The antibody Fv followed here covers a patch of helices and loops on a Streptomyces transglycosylase SLT domain-containing protein, possibly one domain of it. Acidic and basic side chains share this surface with a histidine, prolines and other nonpolar residues. Every structure and binding outcome below is computed, not measured.

Target: MRRRIRAVFIEAPDRAVAIADCQSFLDPPHILPNINGTRNWGLFQISDARLKELGGTPGKALDPEWNIHAAKRLWSRDRDFGDWPHCDRAFRGSPSPSPSP

Starting design: VH: QVQLPESGPRLVKPSETLSLTCSVSGESVNSRRYGWTWIRQHPGKGLEWIGNIFYSGRTDYSPSLKTRLTISIDTSKNQFYLRLNSATAADTAVYYCARTPLGGGSEEGPIGAMDVWGQGTTVTVSS VL: DIVMTQSPLSLPVTPGEPASISCRSSQSLLRSNKNTYLDWYLQKPGQSPQLLIYLVSIRFSGVPDRFSGSGSGTYFTLKISRVEAEDVGVYYCMQSYDDYDTFGQGTKVEIK

Predicted starting complex, target first:
Amino acid sequence: MRRRIRAVFIEAPDRAVAIADCQSFLDPPHILPNINGTRNWGLFQISDARLKELGGTPGKALDPEWNIHAAKRLWSRDRDFGDWPHCDRAFRGSPSPSPSP
Amino acid sequence: QVQLPESGPRLVKPSETLSLTCSVSGESVNSRRYGWTWIRQHPGKGLEWIGNIFYSGRTDYSPSLKTRLTISIDTSKNQFYLRLNSATAADTAVYYCARTPLGGGSEEGPIGAMDVWGQGTTVTVSS
Amino acid sequence: DIVMTQSPLSLPVTPGEPASISCRSSQSLLRSNKNTYLDWYLQKPGQSPQLLIYLVSIRFSGVPDRFSGSGSGTYFTLKISRVEAEDVGVYYCMQSYDDYDTFGQGTKVEIK
């Protein structure tokens, strides 16, 4: 999983891996239900609202390749991890963690 | 049951270092899921955010305290710490530690909020 | 720094009546993920603060439904539909938009 994320986030590979790990434990089928009935889906915890904007579905969001590329699209708007501010806050400005094979 | 008891000296002399410990139980301070936060409350006043530390060792400090403030973490003891140098009477307060969810988990969490608080410890800075 | 301003600072209430507290931020708390990072806490007399509401309007686990939050951008409201005696204490709004969290000054709710 780490290699797949790094291959898409060539501009910030270590930070992208750290955010996915913080969001989902790098677990592609990870789903977080919200109290309001909405859900966050997959590796980068893409919300129902963002899925609609990206033309995605729950099934697509649980596919790791789709989820990683969807997250890259969200990242590309401002070229930052502002969609994941609290996981990014934990990692922003820190040395990149060593990947665990 | 996550618990966050604060401990440390109740009396600190002016110019000395105020040092506090938050002992975490029921959760690892090395979790990628949480940040660890210090807050204080001056007598008869409101809450003041002091700063936080994350599993990565990264810290955020209140700008008003940054020059005197160190927050650190010891994963082997499952504790995190507050050190405030050059204490003055203005540092007299109740000090709380708290947990802040960052993301992830099997259930919806209050991301960015402080969902578990310690009981607080009173520190008096006085001659 | 993001300055959080509460109004009123003191709110005497009669049990059974509604209460409303406002909170204003010096900048928008809306992030690109469509979440607004504004929370409410209650500190009952002699207790540690407790989380009531996060992300503007989501009640924390165990919080009664008489508490509700609303607002957007820079202006936020906490409402208690029918105040109970156990609701007395100091209410704080807080923002966690970026690297520095800040609290409002607090609103003391007490029985008339």
């Amino acid at each position: 999983m780490r290699r797949r994320i790094r291959a898409v986030f060539i501009e910030a590979p270590d930070r992208a891996v750290a955010i996915a790990d913080c969001q989902s434990f790098l677990d592609p089928p990870h789903i977080l239900p919200n109290i309001n009935g909405t859900r966050n889906w997959g590796l980068f915890q893409i919300s129902d609202a963002r899925l609609k904007e990206l033309g995605g579905t729950p099934g697509k969001a649980l596919d790791p390749e789709w989820n990683i590329h969807a997250a890259k699209r969200l990242w590309s708007r401002d070229r930052d991890f502002g969609d994941w501010p609290h996981c990014d806050r934990a990692f922003r400005g820190s040395p990149s963690p060593s990947p665990s094979p | 049951q996550v618990q966050l008891p604060e401990s440390g000296p109740r009396l600190v002399k002016p110019s000395e270092t105020l040092s506090l410990t938050c002992s975490v139980s029921g959760e690892s301070v090395n979790s990628r899921r949480y940040g660890w936060t210090w807050i204080r409350q001056h007598p008869g006043k409101g809450l003041e955010w002091i700063g936080n530390i994350f599993y990565s060792g990264r810290t955020d400090y209140s700008p008003s305290l940054k020059t005197r403030l160190t927050i650190s973490i010891d994963t082997s003891k499952n504790q995190f710490y507050l050190r405030l140098n050059s204490a003055t009477a203005a540092d007299t307060a109740v000090y709380y530690c708290a947990r802040t969810p960052l993301g992830g988990g099997s259930e919806e969490g209050p991301i960015g909020a402080m969902d578990v608080w310690g009981q607080g410890t009173t520190v008096t800075v006085s001659s | 720094d993001i300055v959080m301003t509460q109004s009123p600072l003191s709110l005497p209430v009669t049990p059974g009546e509604p209460a409303s507290i406002s909170c204003r931020s010096s900048q928008s708390l809306l992030r690109s993920n469509k979440n607004t990072y504004l929370d409410w806490y209650l500190q009952k007399p002699g207790q540690s603060p407790q989380l009531l509401i996060y992300l503007v309007s989501i009640r924390f686990s165990g919080v009664p439904d008489r508490f509700s939050g609303s607002g957007s951008g820079t202006y936020f409201t906490l409402k208690i539909s029918r105040v109970e005696a156990e609701d007395v204490g100091v209410y704080y709004c807080m923002q966690s938009y970026d690297d520095y969290d800040t609290f409002g000054q607090g609103t003391k709710v007490e029985i008339k």

Numbering is sequential along each chain. Each trial mutates the incumbent, the best design so far, and is compared with it.

## Trial 1

Light-chain Y37W enlarges a ring resting on the target's Pro85 and His86, while light-chain Y54L replaces one that grazes target Ile35. The pair scores far below the incumbent, with no reliable model of the complex. Tryptophan may be too bulky here, though either mutation could be responsible.

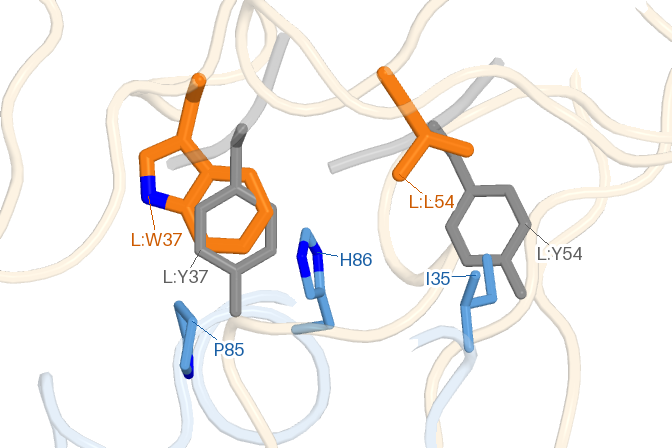
Light-chain Y37W and Y54L, old side chains gray and new ones orange, with target Ile35, Pro85 and His86 in blue. Here and below, any dashes link polar atoms that lie close in one sampled model; only those that persist from model to model count as bonds in the text.

## Trial 2

Heavy-chain F54N and R58K alter residues lying against the target's Arg89 and Ala90; the arginine also hydrogen-bonds to the target backbone. Light-chain Y54N and I58F change the neighbors of target Ile35. Predicted affinity decreases sharply, and the binding position becomes uncertain. Losing both an aromatic face and arginine's broad hydrogen-bonding group may be costly.

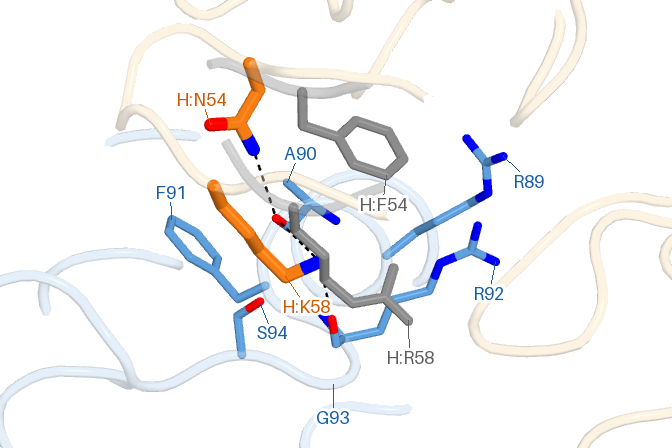
Heavy-chain R58K and F54N beside target Arg89 through Ser94.

## Trial 3

Heavy-chain L102V shortens a leucine touching the target's Cys22 and His86, and heavy-chain G112N adds a side chain where glycine skims that histidine. The variant is expected to be a much weaker binder and has no dependable placement. Valine may fall short, or asparagine may crowd the site.

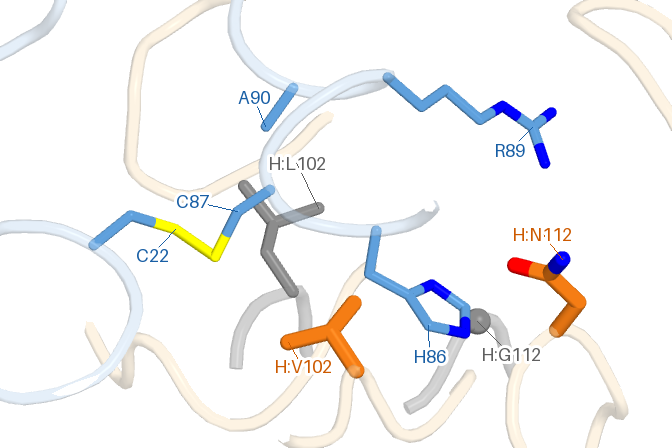
Heavy-chain L102V and G112N near target Cys22, His86 and Cys87.

## Trial 4

Heavy-chain R33Y, L102T and G105R change residues that meet the target's Phe25, its Cys22 and His86, and, faintly, its Leu32, respectively. Light-chain R31L replaces a contact with target Pro85. By the score, the result is far inferior. With no trustworthy complex to inspect, the cause stays open.

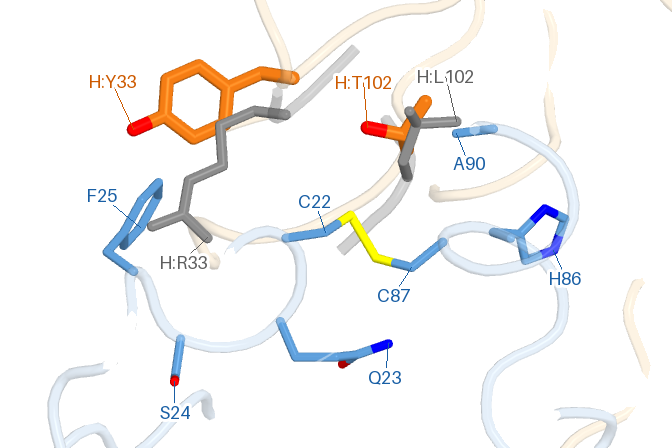
Heavy-chain L102T and R33Y near target Cys22, Phe25 and His86.

## Trial 5

Heavy-chain R33M and G105E revisit the positions near target Phe25 and Leu32. Light-chain N33Y replaces a hydrogen bond partner of the target's Asp83 backbone, and light-chain Y37F removes the hydroxyl from the ring over target Pro85 and His86. The design scores far below the incumbent. Its placement is too uncertain for contacts to explain why.

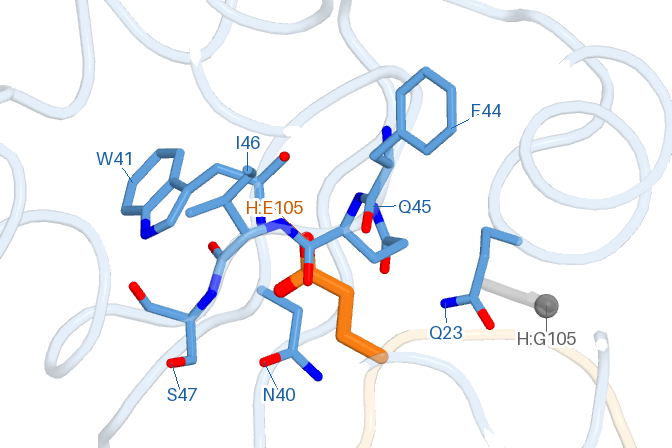
Heavy-chain G105E, laid onto the earlier design's pose, with target Gln23, Asn40 and Gln45.

## Trial 6

Light-chain S32K replaces a serine that hydrogen-bonds to the target's Arg50, Gly82 and Asp83. Light-chain I58N makes a contact with target Ile35 polar. Predicted affinity increases, and both mutations are carried forward.

Lys32 keeps the backbone bond to target Arg50 and forms salt bridges with target Asp78, Asp80 and Asp83, while Asn58 still touches the isoleucine. Heavy-chain Arg58 also shifts toward target Gly93 and Pro95. A positive charge among aspartates is the likeliest benefit, though it is not tested alone.

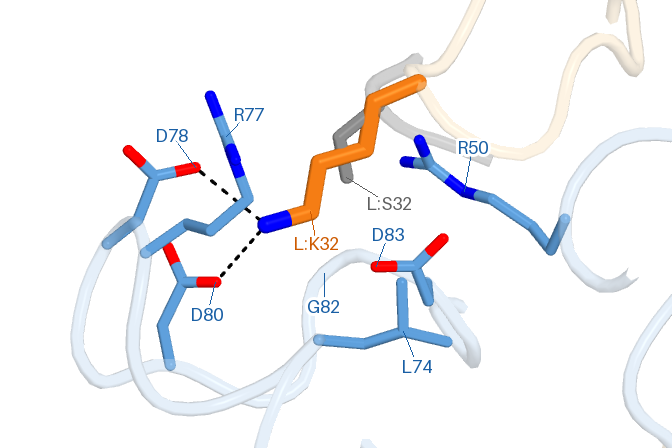
Light-chain S32K with target Arg50, Asp78, Asp80 and Asp83.

## Trial 7

Heavy-chain F54L removes the ring against target Arg89 and Ala90. Heavy-chain G57S replaces a glycine now making a backbone hydrogen bond with target Ser96. This pair is inferior by the score. Leucine keeps the ring's partners, but Ser57 only brushes the target serine, and heavy-chain CDR3 loses contact with target Pro33 and Asn34. A flat ring may suit the arginine better than leucine does.

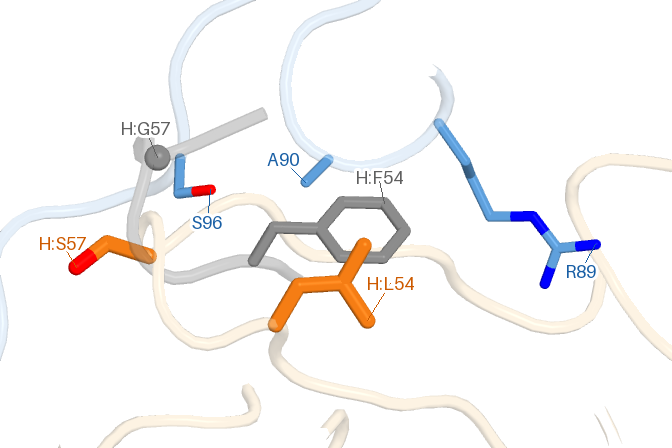
Heavy-chain F54L and G57S with target Arg89, Ala90 and Ser96.

## Trial 8

Heavy-chain L102I reshapes the leucine touching target Cys22, His86 and Cys87, and light-chain Y54M replaces the tyrosine grazing target Ile35. A weaker binder is expected. Methionine settles against the isoleucine, but Ile102 retains only the histidine. Branching next to the backbone, which the earlier valine and threonine share, may keep it from reaching the cysteines.

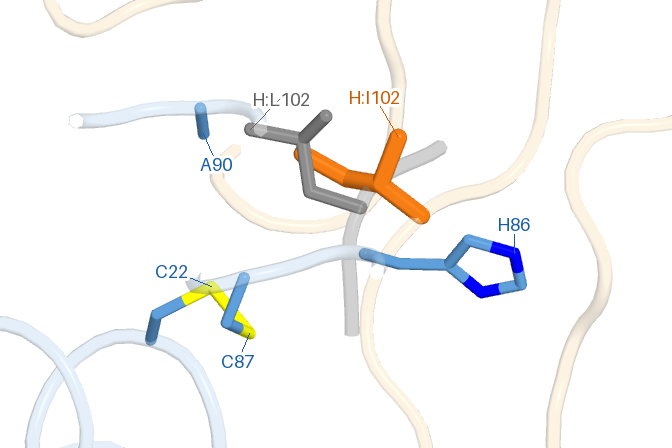
Heavy-chain L102I with target Cys22, His86 and Cys87.

## Trial 9

Heavy-chain G112D puts an acid where glycine skims target His86. Light-chain Y100F trims a tyrosine in slight contact with target Arg89. Predicted affinity decreases steeply, leaving no credible bound arrangement. Asparagine at heavy-chain 112 accompanied a similar result, so there may be little room for a side chain.

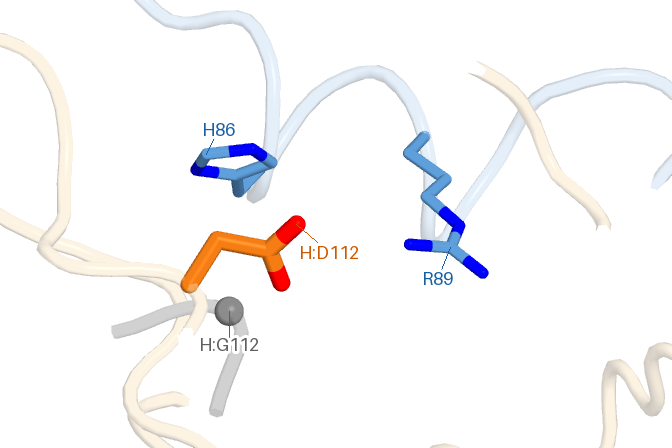
Heavy-chain G112D near target His86 and Arg89.

## Trial 10

Heavy-chain F54Y adds a hydroxyl to the ring on target Arg89 and Ala90. Heavy-chain G109S and light-chain K34G change residues with little or no target contact, and light-chain D98T removes an acid paired with target Arg92. The combination scores above the incumbent and replaces it.

Tyr54 keeps the ring's contacts and adds a hydrogen bond to target Arg89. Ser109 meets target Leu32, and heavy-chain Gly104 and Gly105 make backbone bonds to target Gln23 and His30. Gly34 has no lasting contact, and Thr98 keeps its backbone bond to target Arg89. The gains plausibly outweigh the lost salt bridge, but no mutation earns sole credit.

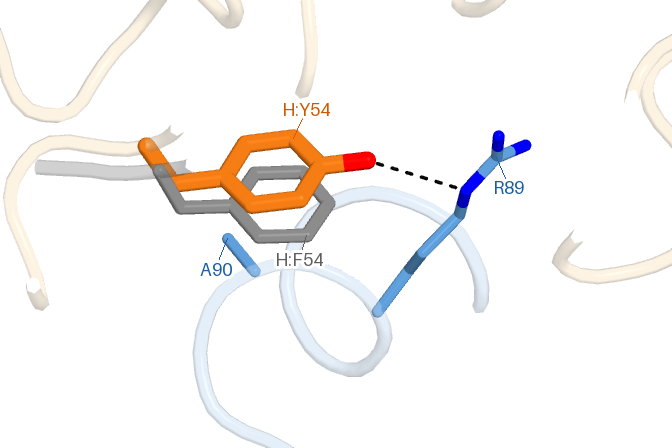
Heavy-chain F54Y with target Arg89 and Ala90.

## Trial 11

Heavy-chain S56N replaces a serine that bonds to the target's Ala90 backbone and touches its Phe91. Heavy-chain G57S returns, at a glycine that now lacks a consistent contact. The pair is superior by the score and becomes the incumbent.

Asn56 preserves the alanine bond, Ser57 pairs backbone to backbone with target Ser96, and heavy-chain Arg58 gains contact with target Phe91 and Ser94. The loop seems to align better with this stretch. Since G57S also appeared in a lower-scoring design, its value may depend on its neighbors.

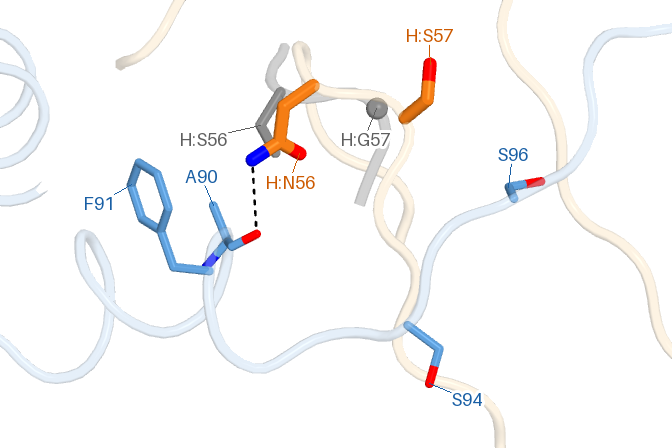
Heavy-chain S56N and G57S with target Ala90, Phe91, Ser94 and Ser96.

## Trial 12

Heavy-chain G105P stiffens a position whose backbone bonds to target His30. Light-chain K32S reverts the lysine paired with target Asp78 and Asp80. The variant is expected to be a far weaker binder. Proline touches target Leu32 but loses the histidine bond, and serine bonds to target Asp83 without replacing the salt bridges. Both losses probably matter.

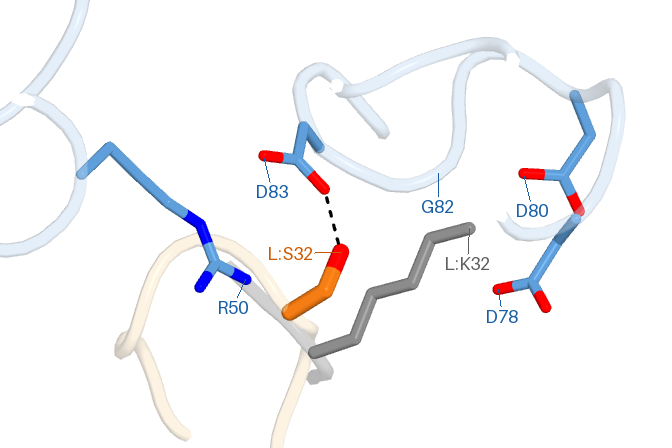
Light-chain K32S with target Arg50, Asp78, Asp80 and Asp83.

## Trial 13

Heavy-chain N52Y enlarges a residue at the fringe of target Arg89, while heavy-chain Y54M removes the ring that hydrogen-bonds to it. The design scores far below the incumbent, and the complex cannot be modelled reliably. Crowding at 52 or losing the ring at 54 could account for this.

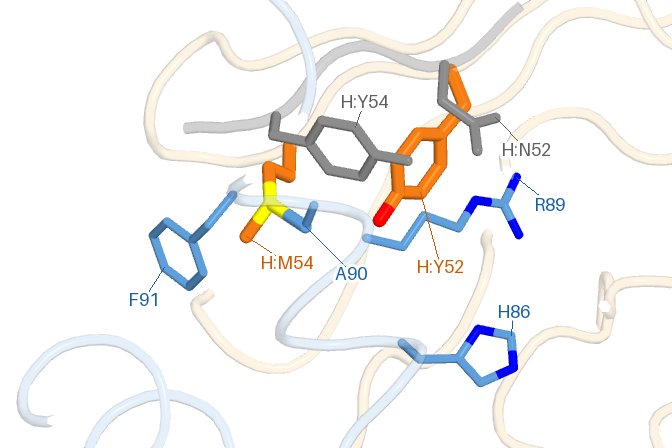
Heavy-chain Y54M and N52Y near target Arg89 and Ala90.

## Trial 14

Heavy-chain G103H and G104M replace glycines beside target Gln23, the latter bonded to its backbone. Light-chain N33H changes the partner of target Asp83, and light-chain D99Q neutralizes an acid bridging target Arg89 and Arg92. Predicted affinity decreases greatly.

His103 touches target Gln23 and Cys87, but Met104 loses hold. His33 switches to target Asp78, and Gln99 offers only hydrogen bonds to the arginines. These new contacts apparently cannot repay the lost backbone bonds and charge pairing.

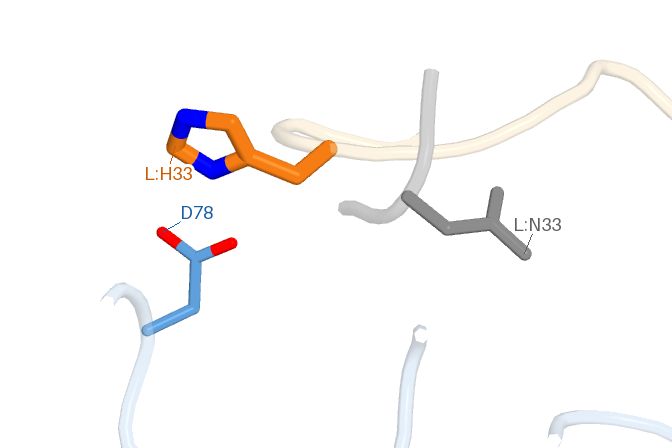
Light-chain N33H and target Asp78, with the old binder laid onto the new pose.

## Trial 15

Heavy-chain Y61H changes a tyrosine grazing target Ser96, and heavy-chain G104Y replaces the glycine bonded to target Gln23. By the score, this is inferior. His61 makes no lasting contact. Tyr104 reaches target Leu32, Asn40 and Gln45 but, like methionine, gives up the backbone bond, which may depend on glycine's flexibility.

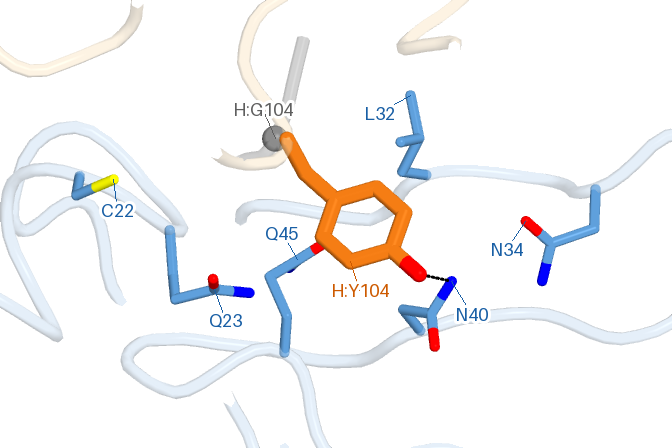
Heavy-chain G104Y with target Gln23, Leu32, Asn40 and Gln45.

## Trial 16

Heavy-chain R32K swaps the base paired with target Asp21, and heavy-chain S57T adds a methyl to the serine bonded to target Ser96. The pair scores below the incumbent. Both the salt bridge and the backbone bond survive, but lysine lies less closely against the aspartate and approaches target Arg2, where repulsion may be a cost.

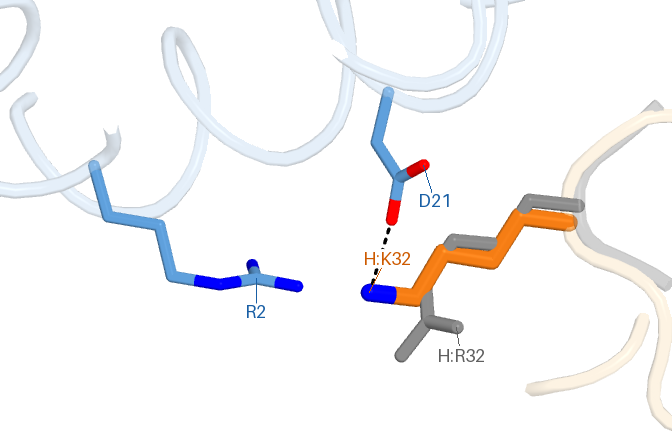
Heavy-chain R32K with target Arg2 and Asp21.

## Trial 17

Heavy-chain N52I makes a marginal contact with target Arg89 nonpolar. Light-chain K32Q removes the charge facing target Asp78 and Asp80. Predicted affinity decreases. Ile52 stays marginal, while Gln32 keeps only the backbone bond to target Arg50. As with serine, the missing salt bridges are a likely cause.

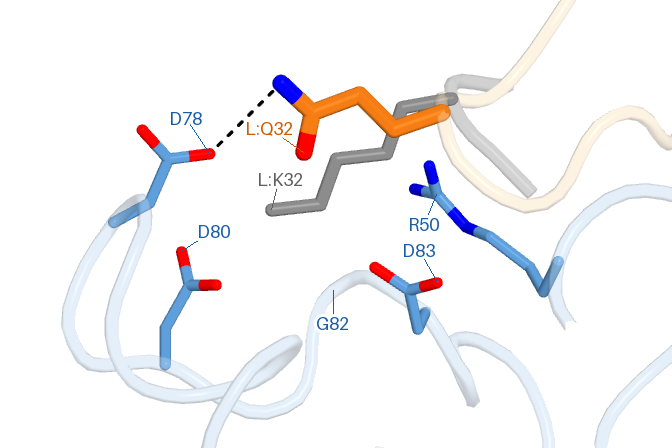
Light-chain K32Q with target Arg50, Asp78 and Asp80.

## The final design

The best design comes from trial 11 and scores far above the start, with a confidently predicted interface. It carries heavy-chain F54Y, S56N, G57S and G109S, and light-chain S32K, K34G, I58N and D98T.

Final design: VH: QVQLPESGPRLVKPSETLSLTCSVSGESVNSRRYGWTWIRQHPGKGLEWIGNIYYNSRTDYSPSLKTRLTISIDTSKNQFYLRLNSATAADTAVYYCARTPLGGGSEESPIGAMDVWGQGTTVTVSS VL: DIVMTQSPLSLPVTPGEPASISCRSSQSLLRKNGNTYLDWYLQKPGQSPQLLIYLVSNRFSGVPDRFSGSGSGTYFTLKISRVEAEDVGVYYCMQSYTDYDTFGQGTKVEIK

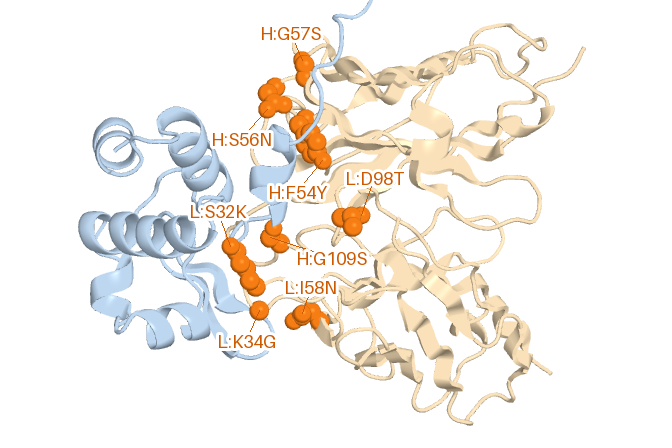
The final complex, target pale blue and binder pale orange, with side chains that differ from the start as orange spheres.

## What this target wants

The predictions favor matched charges: lysine at light-chain 32 for the target's Asp78 and Asp80, arginine at heavy-chain 32 for its Asp21, and aspartate at light-chain 99 for its Arg89 and Arg92. Target Arg89 also pairs with heavy-chain Asp60 and light-chain Asp101, and appears to suit tyrosine's ring and hydroxyl at heavy-chain 54.

Around target Pro85, His86 and Cys87, the models favor keeping heavy-chain Leu102 and light-chain Tyr37. Heavy-chain Asn56, Ser57 and Arg58 follow the target from Ala90 to Ser96, helped by hydrogen bonds to its backbone.

The predictions discourage neutralizing light-chain 32 or 99, removing the ring at heavy-chain 54, branching near the backbone at heavy-chain 102, and replacing heavy-chain glycines 104, 105 and 112. Because every mutation was tried in combination, each of these preferences remains an inference.